Side-chain preferences of a minibinder against phosphoenolpyruvate--glycerone phosphotransferase

This site on bacterial phosphoenolpyruvate--glycerone phosphotransferase posed a problem of mixed chemistry. Its helices presented methionine, phenylalanine and leucine next to small polar side chains, with lysines, arginines and a glutamate close by. A binder had to cover the nonpolar surface while leaving the polar and charged groups either a partner or access to water.

The target sequence: MEISGLLKAMSKIADVIKENRDYLVELDARSGDGDLGISMDAGFTAVVKYLEGSEEKDLGKALMRCSAAFNEAAPSTMGTIVSFGLMGMAKSLRGKTSADMADVAAAMDAGVALIMEKAKSKPGEKTILDALHPAVEALKASDPKDKAKALENAFKAAEAGMESTKAMRSVHGRAAYYGEKSIGSVDGGAVVGKLIFQALAG

The starting minibinder, of 77 residues: SMRERAERALERLRRAAGDEEGEDDVQAGFLALYLAQKYAEMYEGDPELRENFSRPFDKLVERAERVIEELERAARQ

Predicted structure:
């Protein structure tokens, strides 16, 4: 994967997020401000726009710019969390003009680790991490030479992680005030995490 | 420096927030400053990049400063 591959991947993500924008708005309205779908659409659209106009060849430097573009367009808590993910990937890929699937898995692992560190969160707390963490673990456990299978494994893990949030009690943010009433609904951030890997697999 | 500015804002936010660190707006302020710190860290070794990203850094700090100012205003009541 080179810069053109990064643009292709981000474009696929932006398309899937846009297709699901209203659904994400609906999910967020149940326990939040109703801006999740708007923020994610704006953030990924801005990332694609940056990459389309960029001459940068260093994947790490490009991802640093993607992080800045995302947060400027989506200055929400979730937008900042996604920006941390992009910064973690940027640190992992700095100095590379190409990345194989093992490099991508390591970069995504660094992104998840940075989110966990800075947002003081972990899997099991009804967040985007409940999709991202199992997806990245599945990617790391897959044969990097079979890219299509590795991405399918990651998507299935993200989907299962997203579904598992239905049984979880919210720990963070506005949803935490609902306590046990949050049980039974899927986490909107986890849906975003699943949609990212759905796009990459498809 | 960007690092020093982000650190000063963080200290001010901690002081203004007191026991309210978990509140949505306060947490958003902390996350903005943590991201600003990461930008400063990544760019300090490369002056070329720092100039290109000074605007994103400034916007993050300003976002947090608005949270700080609201907390300080509320505390004076």
């Amino acid at each position: 994967m080179e810069i053109s591959g990064l643009l292709k991947a981000m474009s696929k993500i932006a398309d899937v997020i846009k297709e699901n924008r209203d659904y994400l708005v609906e999910l967020d309205a149940r326990s939040g401000d109703g801006d999740l779908g708007i923020s994610m659409d704006a953030g990924f659209t801005a990332v694609v726009k940056y990459l389309e106009g960029s001459e940068e060849k260093d994947l790490g430097k490009a991802l640093m710019r993607c992080s800045a573009a995302f947060n400027e367009a989506a200055p929400s808590t979730m937008g900042t969390i996604v920006s941390f993910g992009l910064m973690g990937m940027a640190k992992s890929l700095r100095g590379k003009t190409s990345a194989d699937m093992a490099d991508v898995a390591a970069a995504m692992d660094a992104g998840v680790a940075l989110i966990m560190e800075k947002a003081k969160s972990k899997p099991g707390e009804k967040t985007i991490l409940d999709a991202l963490h199992p997806a990245v673990e599945a990617l790391k456990a897959s044969d990097p030479k079979d890219k299509a299978k590795a991405l399918e494994n990651a998507f299935k893990a993200a989907e299962a992680g997203m579904e598992s949030t239905k049984a979880m009690r919210s720990v963070h943010g506005r949803a935490a005030y609902y306590g046990e009433k949050s049980i039974g609904s899927v986490d909107g951030g986890a849906v975003v995490g699943k949609l990212i890997f759905q796009a990459l697999a498809g | 420096s960007m690092r020093e500015r982000a650190e000063r804002a963080l200290e001010r936010l901690r002081r203004a927030a007191g026991d309210e660190e978990g509140e949505d707006d306060v947490q958003a302020g902390f996350l903005a400053l943590y991201l600003a710190q990461k930008y400063a860290e990544m760019y300090e070794g490369d002056p070329e990049l720092r100039e290109n990203f000074s605007r994103p850094f400034d916007k993050l700090v300003e976002r947090a400063e608005r949270v700080i100012e609201e907390l300080e205003r509320a505390a004076r009541q």

Helix 2 of the binder ran from D24, paired with target R174, to M42, which lay against target M64, M87 and K91. Helix 3 followed the target from K61 to P75. All structures and changes in binding described here were computed, and none was measured. Each mutant was made from the reference, meaning the best design up to that point, and was compared with it. Mutations were carried forward only when a mutant became the new reference.

1. The L35I mutant ranked far worse than the starting design. Binder L35, on helix 2, had nestled among target N71, T80, S83 and F84. With isoleucine there, no reliable binding arrangement emerged, so there were no new contacts to compare. The two side chains are alike in size and hydrophobicity, which suggested that the position of the branch mattered.

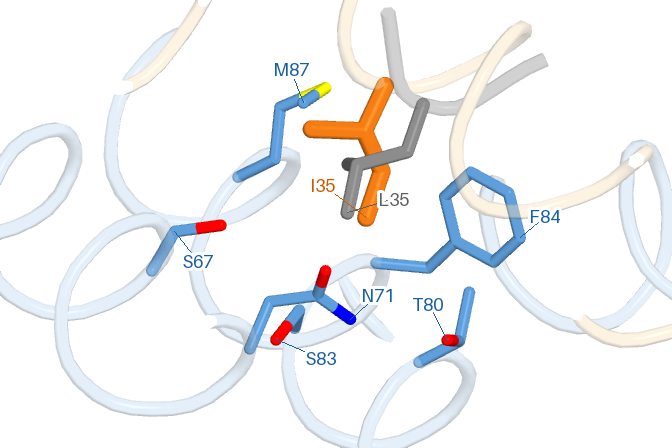
L35I is shown with target N71, T80, S83 and F84, the old side chain in gray, the new one in orange and the target residues in blue. In every panel, a dashed line is a polar contact in that particular model; the text counts only contacts that most of the models share.

2. K38L was predicted to boost binding, and this mutant became the reference. The helix 2 lysine had rested on target M87 and L114 while holding its positive charge near target K91. Leucine kept the nonpolar contacts and also reached target F84 and K118. Relief of charge repulsion and fuller hydrophobic packing were both plausible reasons for the gain.

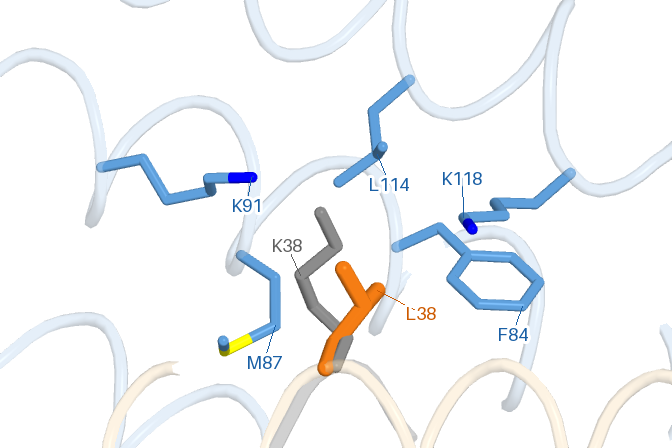
K38L is shown among target F84, M87, K91, L114 and K118.

3. Together, Y39V and E48W were predicted to diminish binding greatly. Binder Y39, on helix 2, had hydrogen-bonded to target S67 and the backbone of A68 while covering A68 and M87; valine only grazed M87. On helix 3, E48W traded a salt bridge with target K61 for packing against K61 and M64. Other contacts shifted too. Loss of the tyrosine was a likely cost, although the pair did not isolate it.

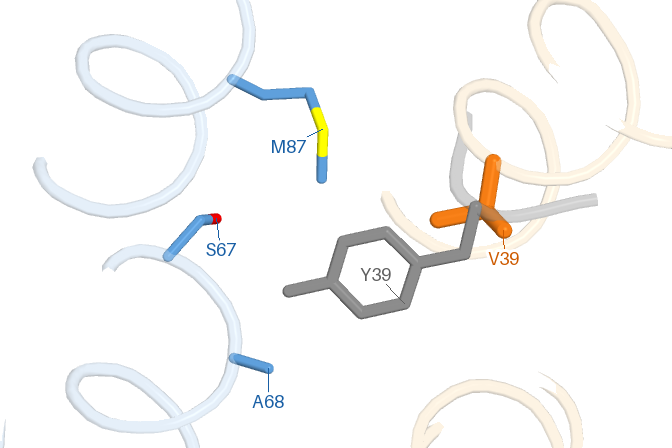
Y39V is shown beside target S67, A68 and M87.

4. L35I, now made on the reference carrying K38L, again ranked far worse. This time the complex could be examined: isoleucine met target T80 and F84 but no longer N71 or S83. Binder Y39 also lost its hydrogen bond to target S67, and binder D46 its salt bridge with target K61. Branching next to the backbone seemed to fit this spot poorly and to unsettle the wider interface.

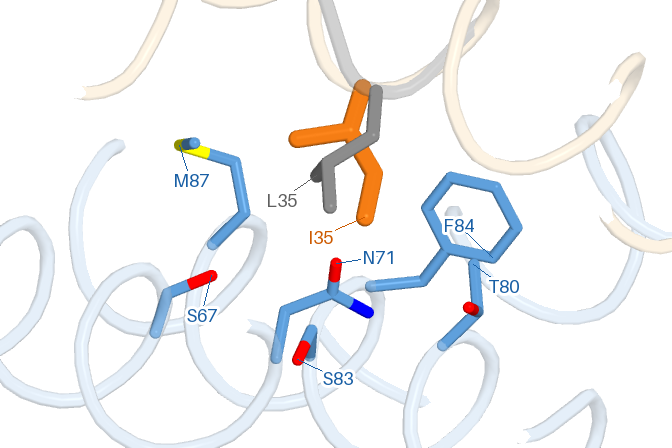
L35I is shown with target S67, N71, T80, S83, F84 and M87.

5. L49G left predicted binding about the same and was not carried forward. The helix 3 leucine had leaned on target K61, whereas glycine made no lasting contact. The salt bridge between binder D46 and target R94 also disappeared. Neither interaction appeared to contribute much, as is common for contacts with long, flexible, charged side chains.

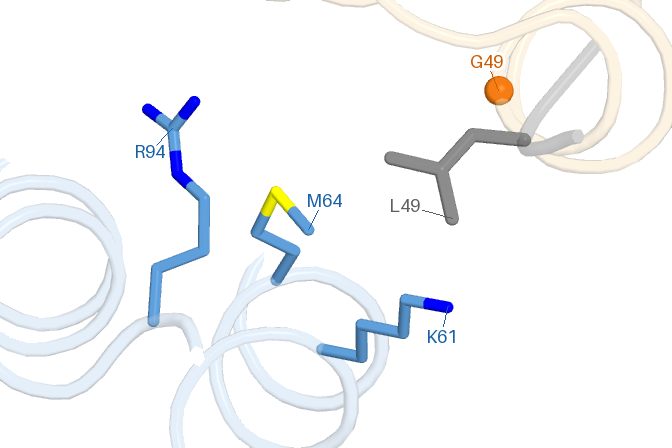
L49G is shown near target K61, M64 and R94.

6. With N52D, the ranking was essentially unchanged, and the reference kept its asparagine. That helix 3 residue had lain against target R65, and aspartate formed a salt bridge with the same arginine. The charges were complementary, but the cost of drawing them out of water may have offset the attraction.

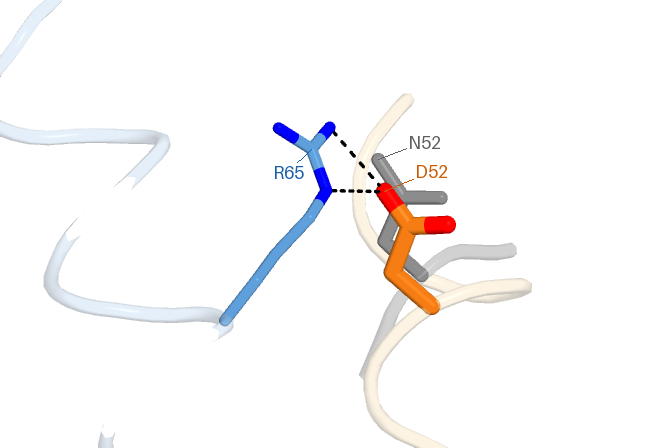
N52D is shown next to target R65.

7. The mutant combining L35Q and L38N ranked worse. Binder Q35 stayed against target F84 and hydrogen-bonded to S67 and S83, but gave up the packing with N71 and T80. Binder N38 kept target M87 and hydrogen-bonded to K91, while losing F84, L114 and K118. Hydrogen bonds from binder Y39 to target S67 and from binder R63 to target N71 also vanished. The new polar contacts apparently did not repay these losses, though the share of each mutation was unknown.

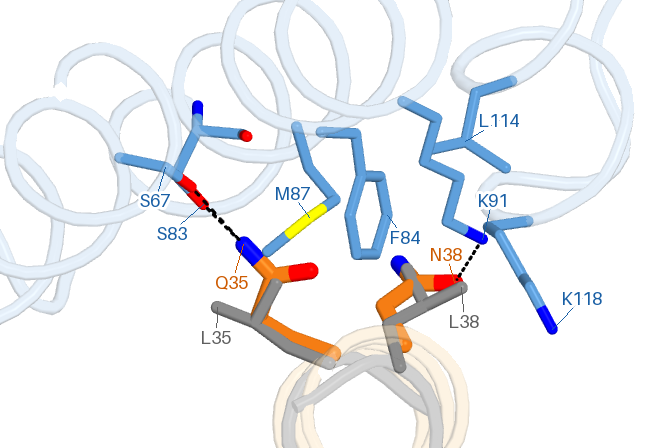
L35Q and L38N are shown with target S67, S83, F84, M87, K91, L114 and K118.

8. Y34F made no appreciable difference to predicted binding, so the tyrosine stayed. Either ring at this helix 2 position sat against target F84 and K118. Since the mutation removed only the hydroxyl, the ring itself seemed to supply whatever this position contributed.

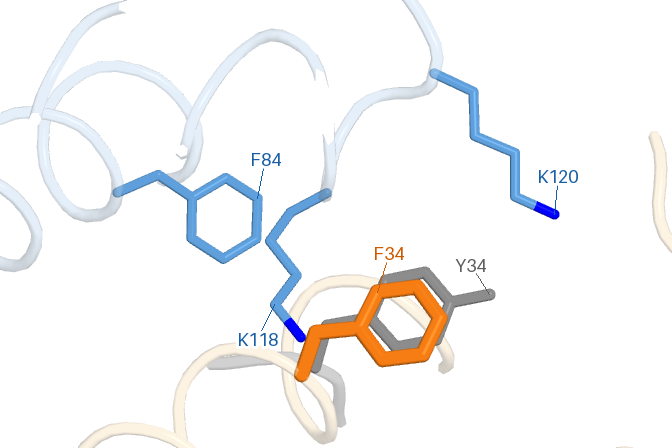
Y34F is shown alongside target F84, K118 and K120.

9. Pairing L31F with L38Y was predicted to diminish binding. On helix 2, binder F31 retained target A119 and gained T77, T80 and I81, but left F84. Binder Y38 retained target M87 and L114 while losing F84 and K118. Both larger side chains had thus given up the same target phenylalanine, which hinted that leucines fitted around it better. Neither mutation was tested alone.

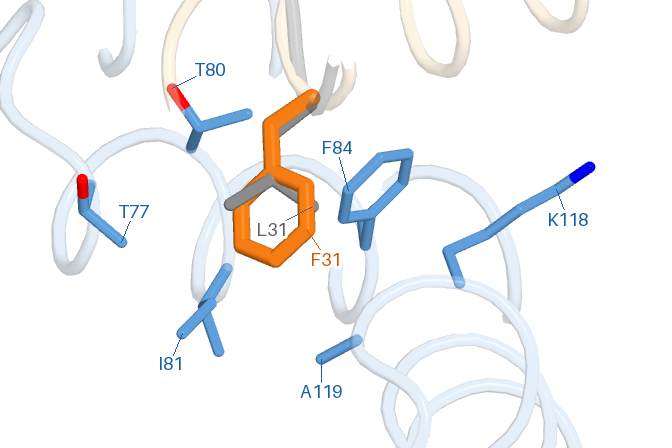
L31F is shown among target T77, T80, I81, F84 and A119.

10. The A28S mutant ranked about level with the reference and was not retained. Alanine at this helix 2 position only brushed target T77, and serine did the same. The added hydroxyl gained no hydrogen bond to the target, consistent with a position at the margin of the interface.

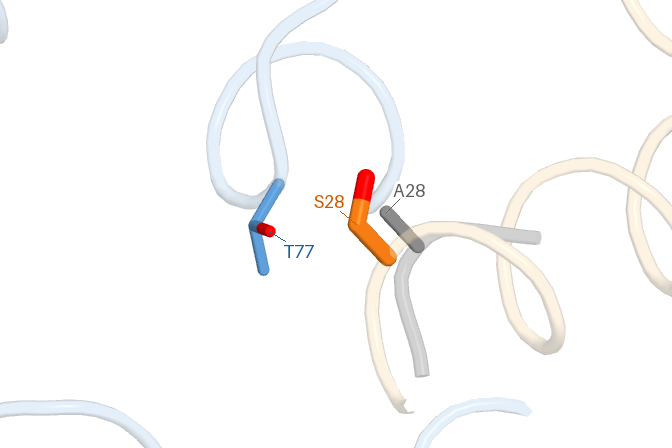
A28S is shown beside target T77.

11. L35P was predicted to diminish binding severely. The leucine's contacts with target N71, T80, S83 and F84 gave way to a complex that could not be modelled with confidence. Proline lacks both the reach of leucine and the backbone amide hydrogen that a helix uses, so it may have distorted helix 2 as well as leaving a gap.

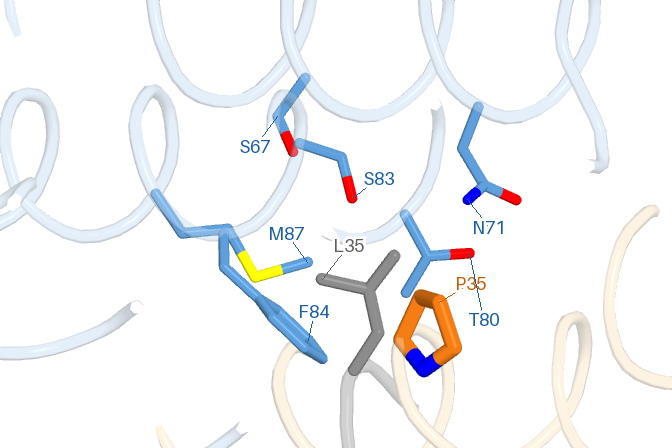
L35P is shown with target N71, T80, S83 and F84.

12. Q27Y and L35H, made together, ranked far worse. Binder Q27 on helix 2 had only skimmed target A119 and G173, while tyrosine lay against T77 and hydrogen-bonded to the A119 backbone. Binder H35 kept target N71 and F84 but lost T80 and S83. Binder Y34 also parted from target F84, and binder Y39 lost its hydrogen bond to target S67. Given the earlier results at position 35, the flat, polar histidine was the likelier cause, but this remained an inference.

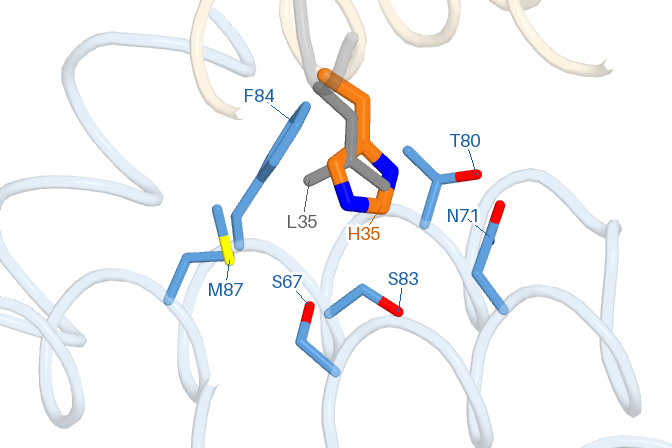
L35H is shown among target S67, N71, T80, S83 and F84.

13. A32L with Y39R was predicted to diminish binding sharply. Position 32 on helix 2 stayed marginal, with leucine making only glancing contact with target N71 and T80. Binder R39 resembled the tyrosine in hydrogen-bonding to target S67 and lying against A68 and M87, while binder P56 lost touch with target A68. These modest changes did not explain so large a drop. Burying a positive charge, or crowding at position 32, might have contributed.

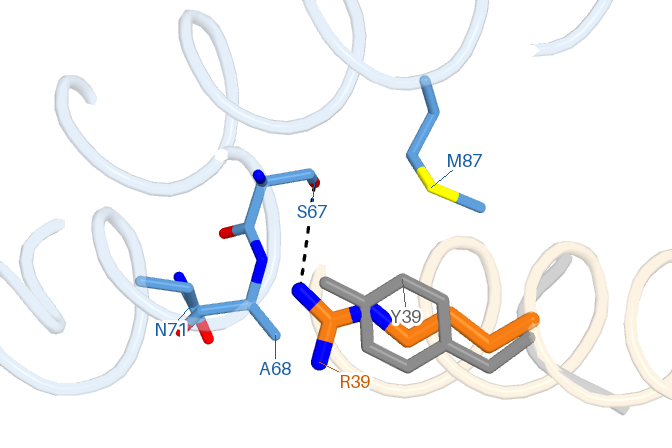
Y39R is shown with target S67, A68, N71 and M87.

14. The mutant carrying N52E and P56I ranked better, and both helix 3 mutations entered the reference. Glutamate preserved the packing against target R65 and added a salt bridge, a combination that aspartate had not achieved. Isoleucine contacted target A68 as proline had, and replacing a proline may also have steadied the helix. Either mutation, or both, could have produced the gain.

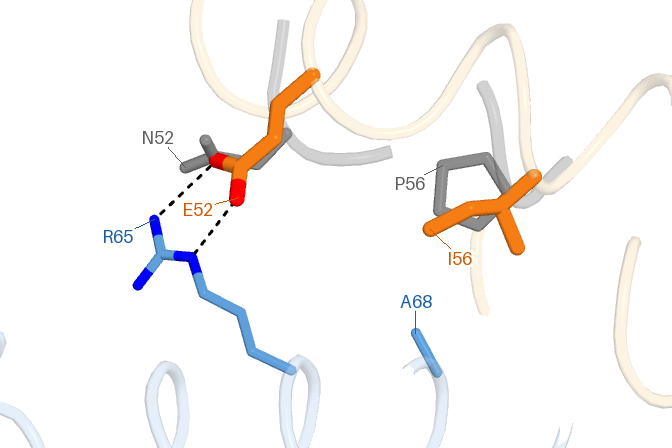
N52E and P56I are shown next to target R65 and A68.

15. L35Y ranked far worse than the updated reference. Tyrosine engaged target S67, N71, S83, F84 and M87 and hydrogen-bonded to S67 and the backbone of A68, though it lost T80. Meanwhile, binder Y39 lost both its packing and its hydrogen bonds with target S67. The larger ring appeared to take over its neighbor's partner, so its many contacts came at the expense of an existing fit.

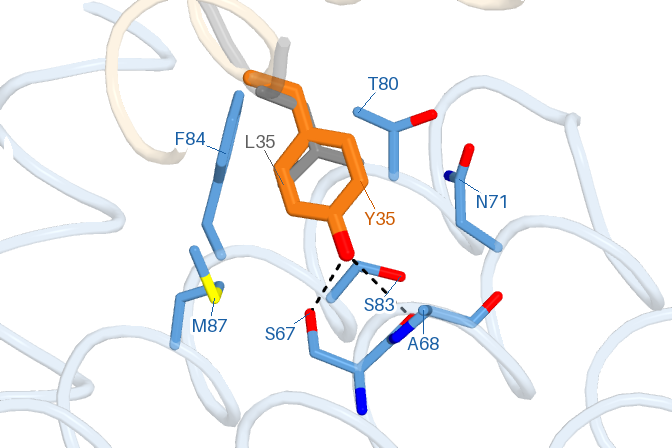
L35Y is shown among target S67, A68, N71, T80, S83, F84 and M87.

16. Y43T was predicted to boost binding and was carried into the reference. Tyrosine, late in helix 2, had rested against target M64, which threonine scarcely reached. The contacts did not account for the improvement. One possibility was that a smaller side chain gave neighboring residues room to settle.

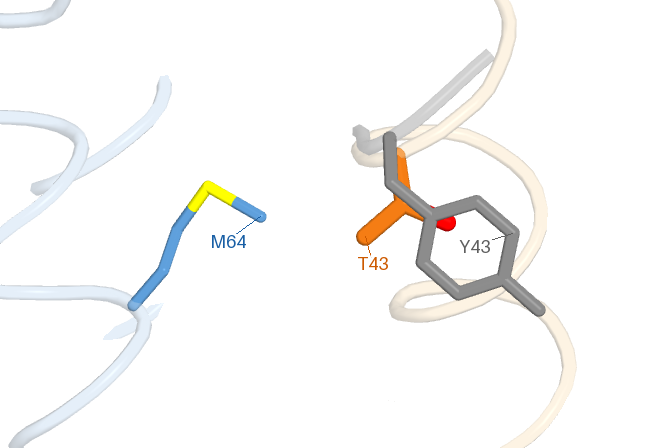
Y43T is shown beside target M64.

17. T43M ranked worse, leaving threonine in place. Its faint contact with target M64 was lost, and methionine found no stable partner on the target. A preference for a compact residue would fit all the variants at this position, although so small a change in contact offered little direct explanation.

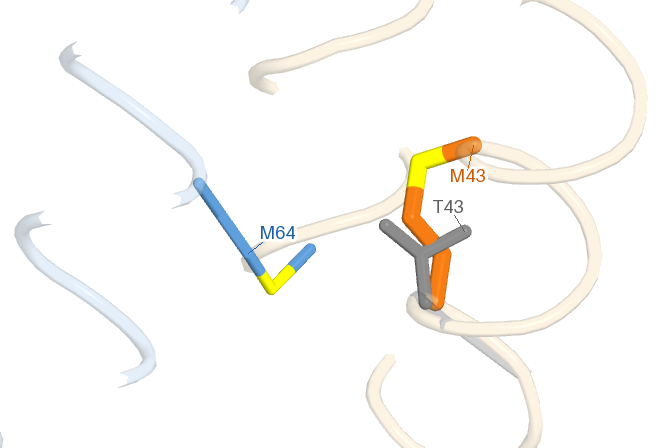
T43M is shown beside target M64.

The best design overall was the reference established by mutant 16, which carried K38L, Y43T, N52E and P56I. It ranked far better than the starting design, and its interface was predicted with confidence.

The final sequence: SMRERAERALERLRRAAGDEEGEDDVQAGFLALYLAQLYAEMTEGDPELREEFSRIFDKLVERAERVIEELERAARQ

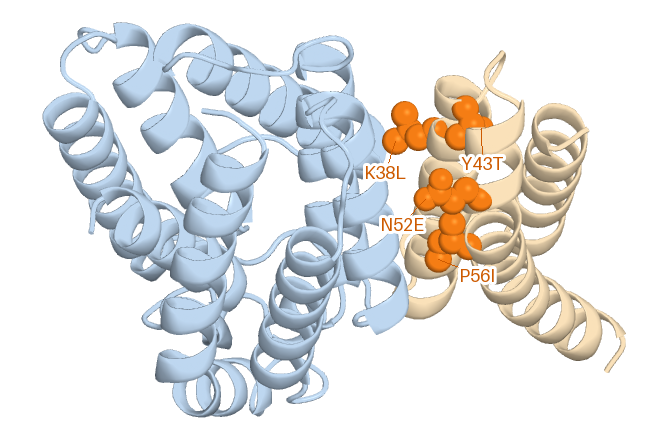
The whole final complex is shown with the target in pale blue, the binder in pale orange and the side chains that differ from the start as orange spheres.

The predictions favored a closely fitted hydrophobic face on binder helix 2, laid over target F84 and M87. Leucine at binder position 35 was the clearest requirement: isoleucine, proline and tyrosine each ranked far worse alone, and the double mutants containing glutamine or histidine also fell behind. At binder position 38, near target K91, leucine was preferred to lysine. Tyrosine at 39, which combined packing with hydrogen bonds around target S67, and leucine at 31 were also favored, though only on the evidence of paired mutations. Position 34 accepted either tyrosine or phenylalanine, and position 43 did better with threonine than with the larger residues tried.

On helix 3, the predictions favored glutamate at 52, facing target R65, together with isoleucine at 56, over target A68 and E72. Binder D24 and K59 formed salt bridges with target R174 and E72, respectively, binder R63 hydrogen-bonded to target N71, and binder M42 and F53 covered target M64, but the importance of these residues was not tested. Binder positions 28 and 49 tolerated the mutations tried. The changes to avoid were a different shape at 35, a positive charge at 38 and, less certainly, polar or bulky replacements for the leucines around target F84 or removal of binder Y39. Added hydrogen bonds brought no predicted benefit in mutants that disturbed this central packing.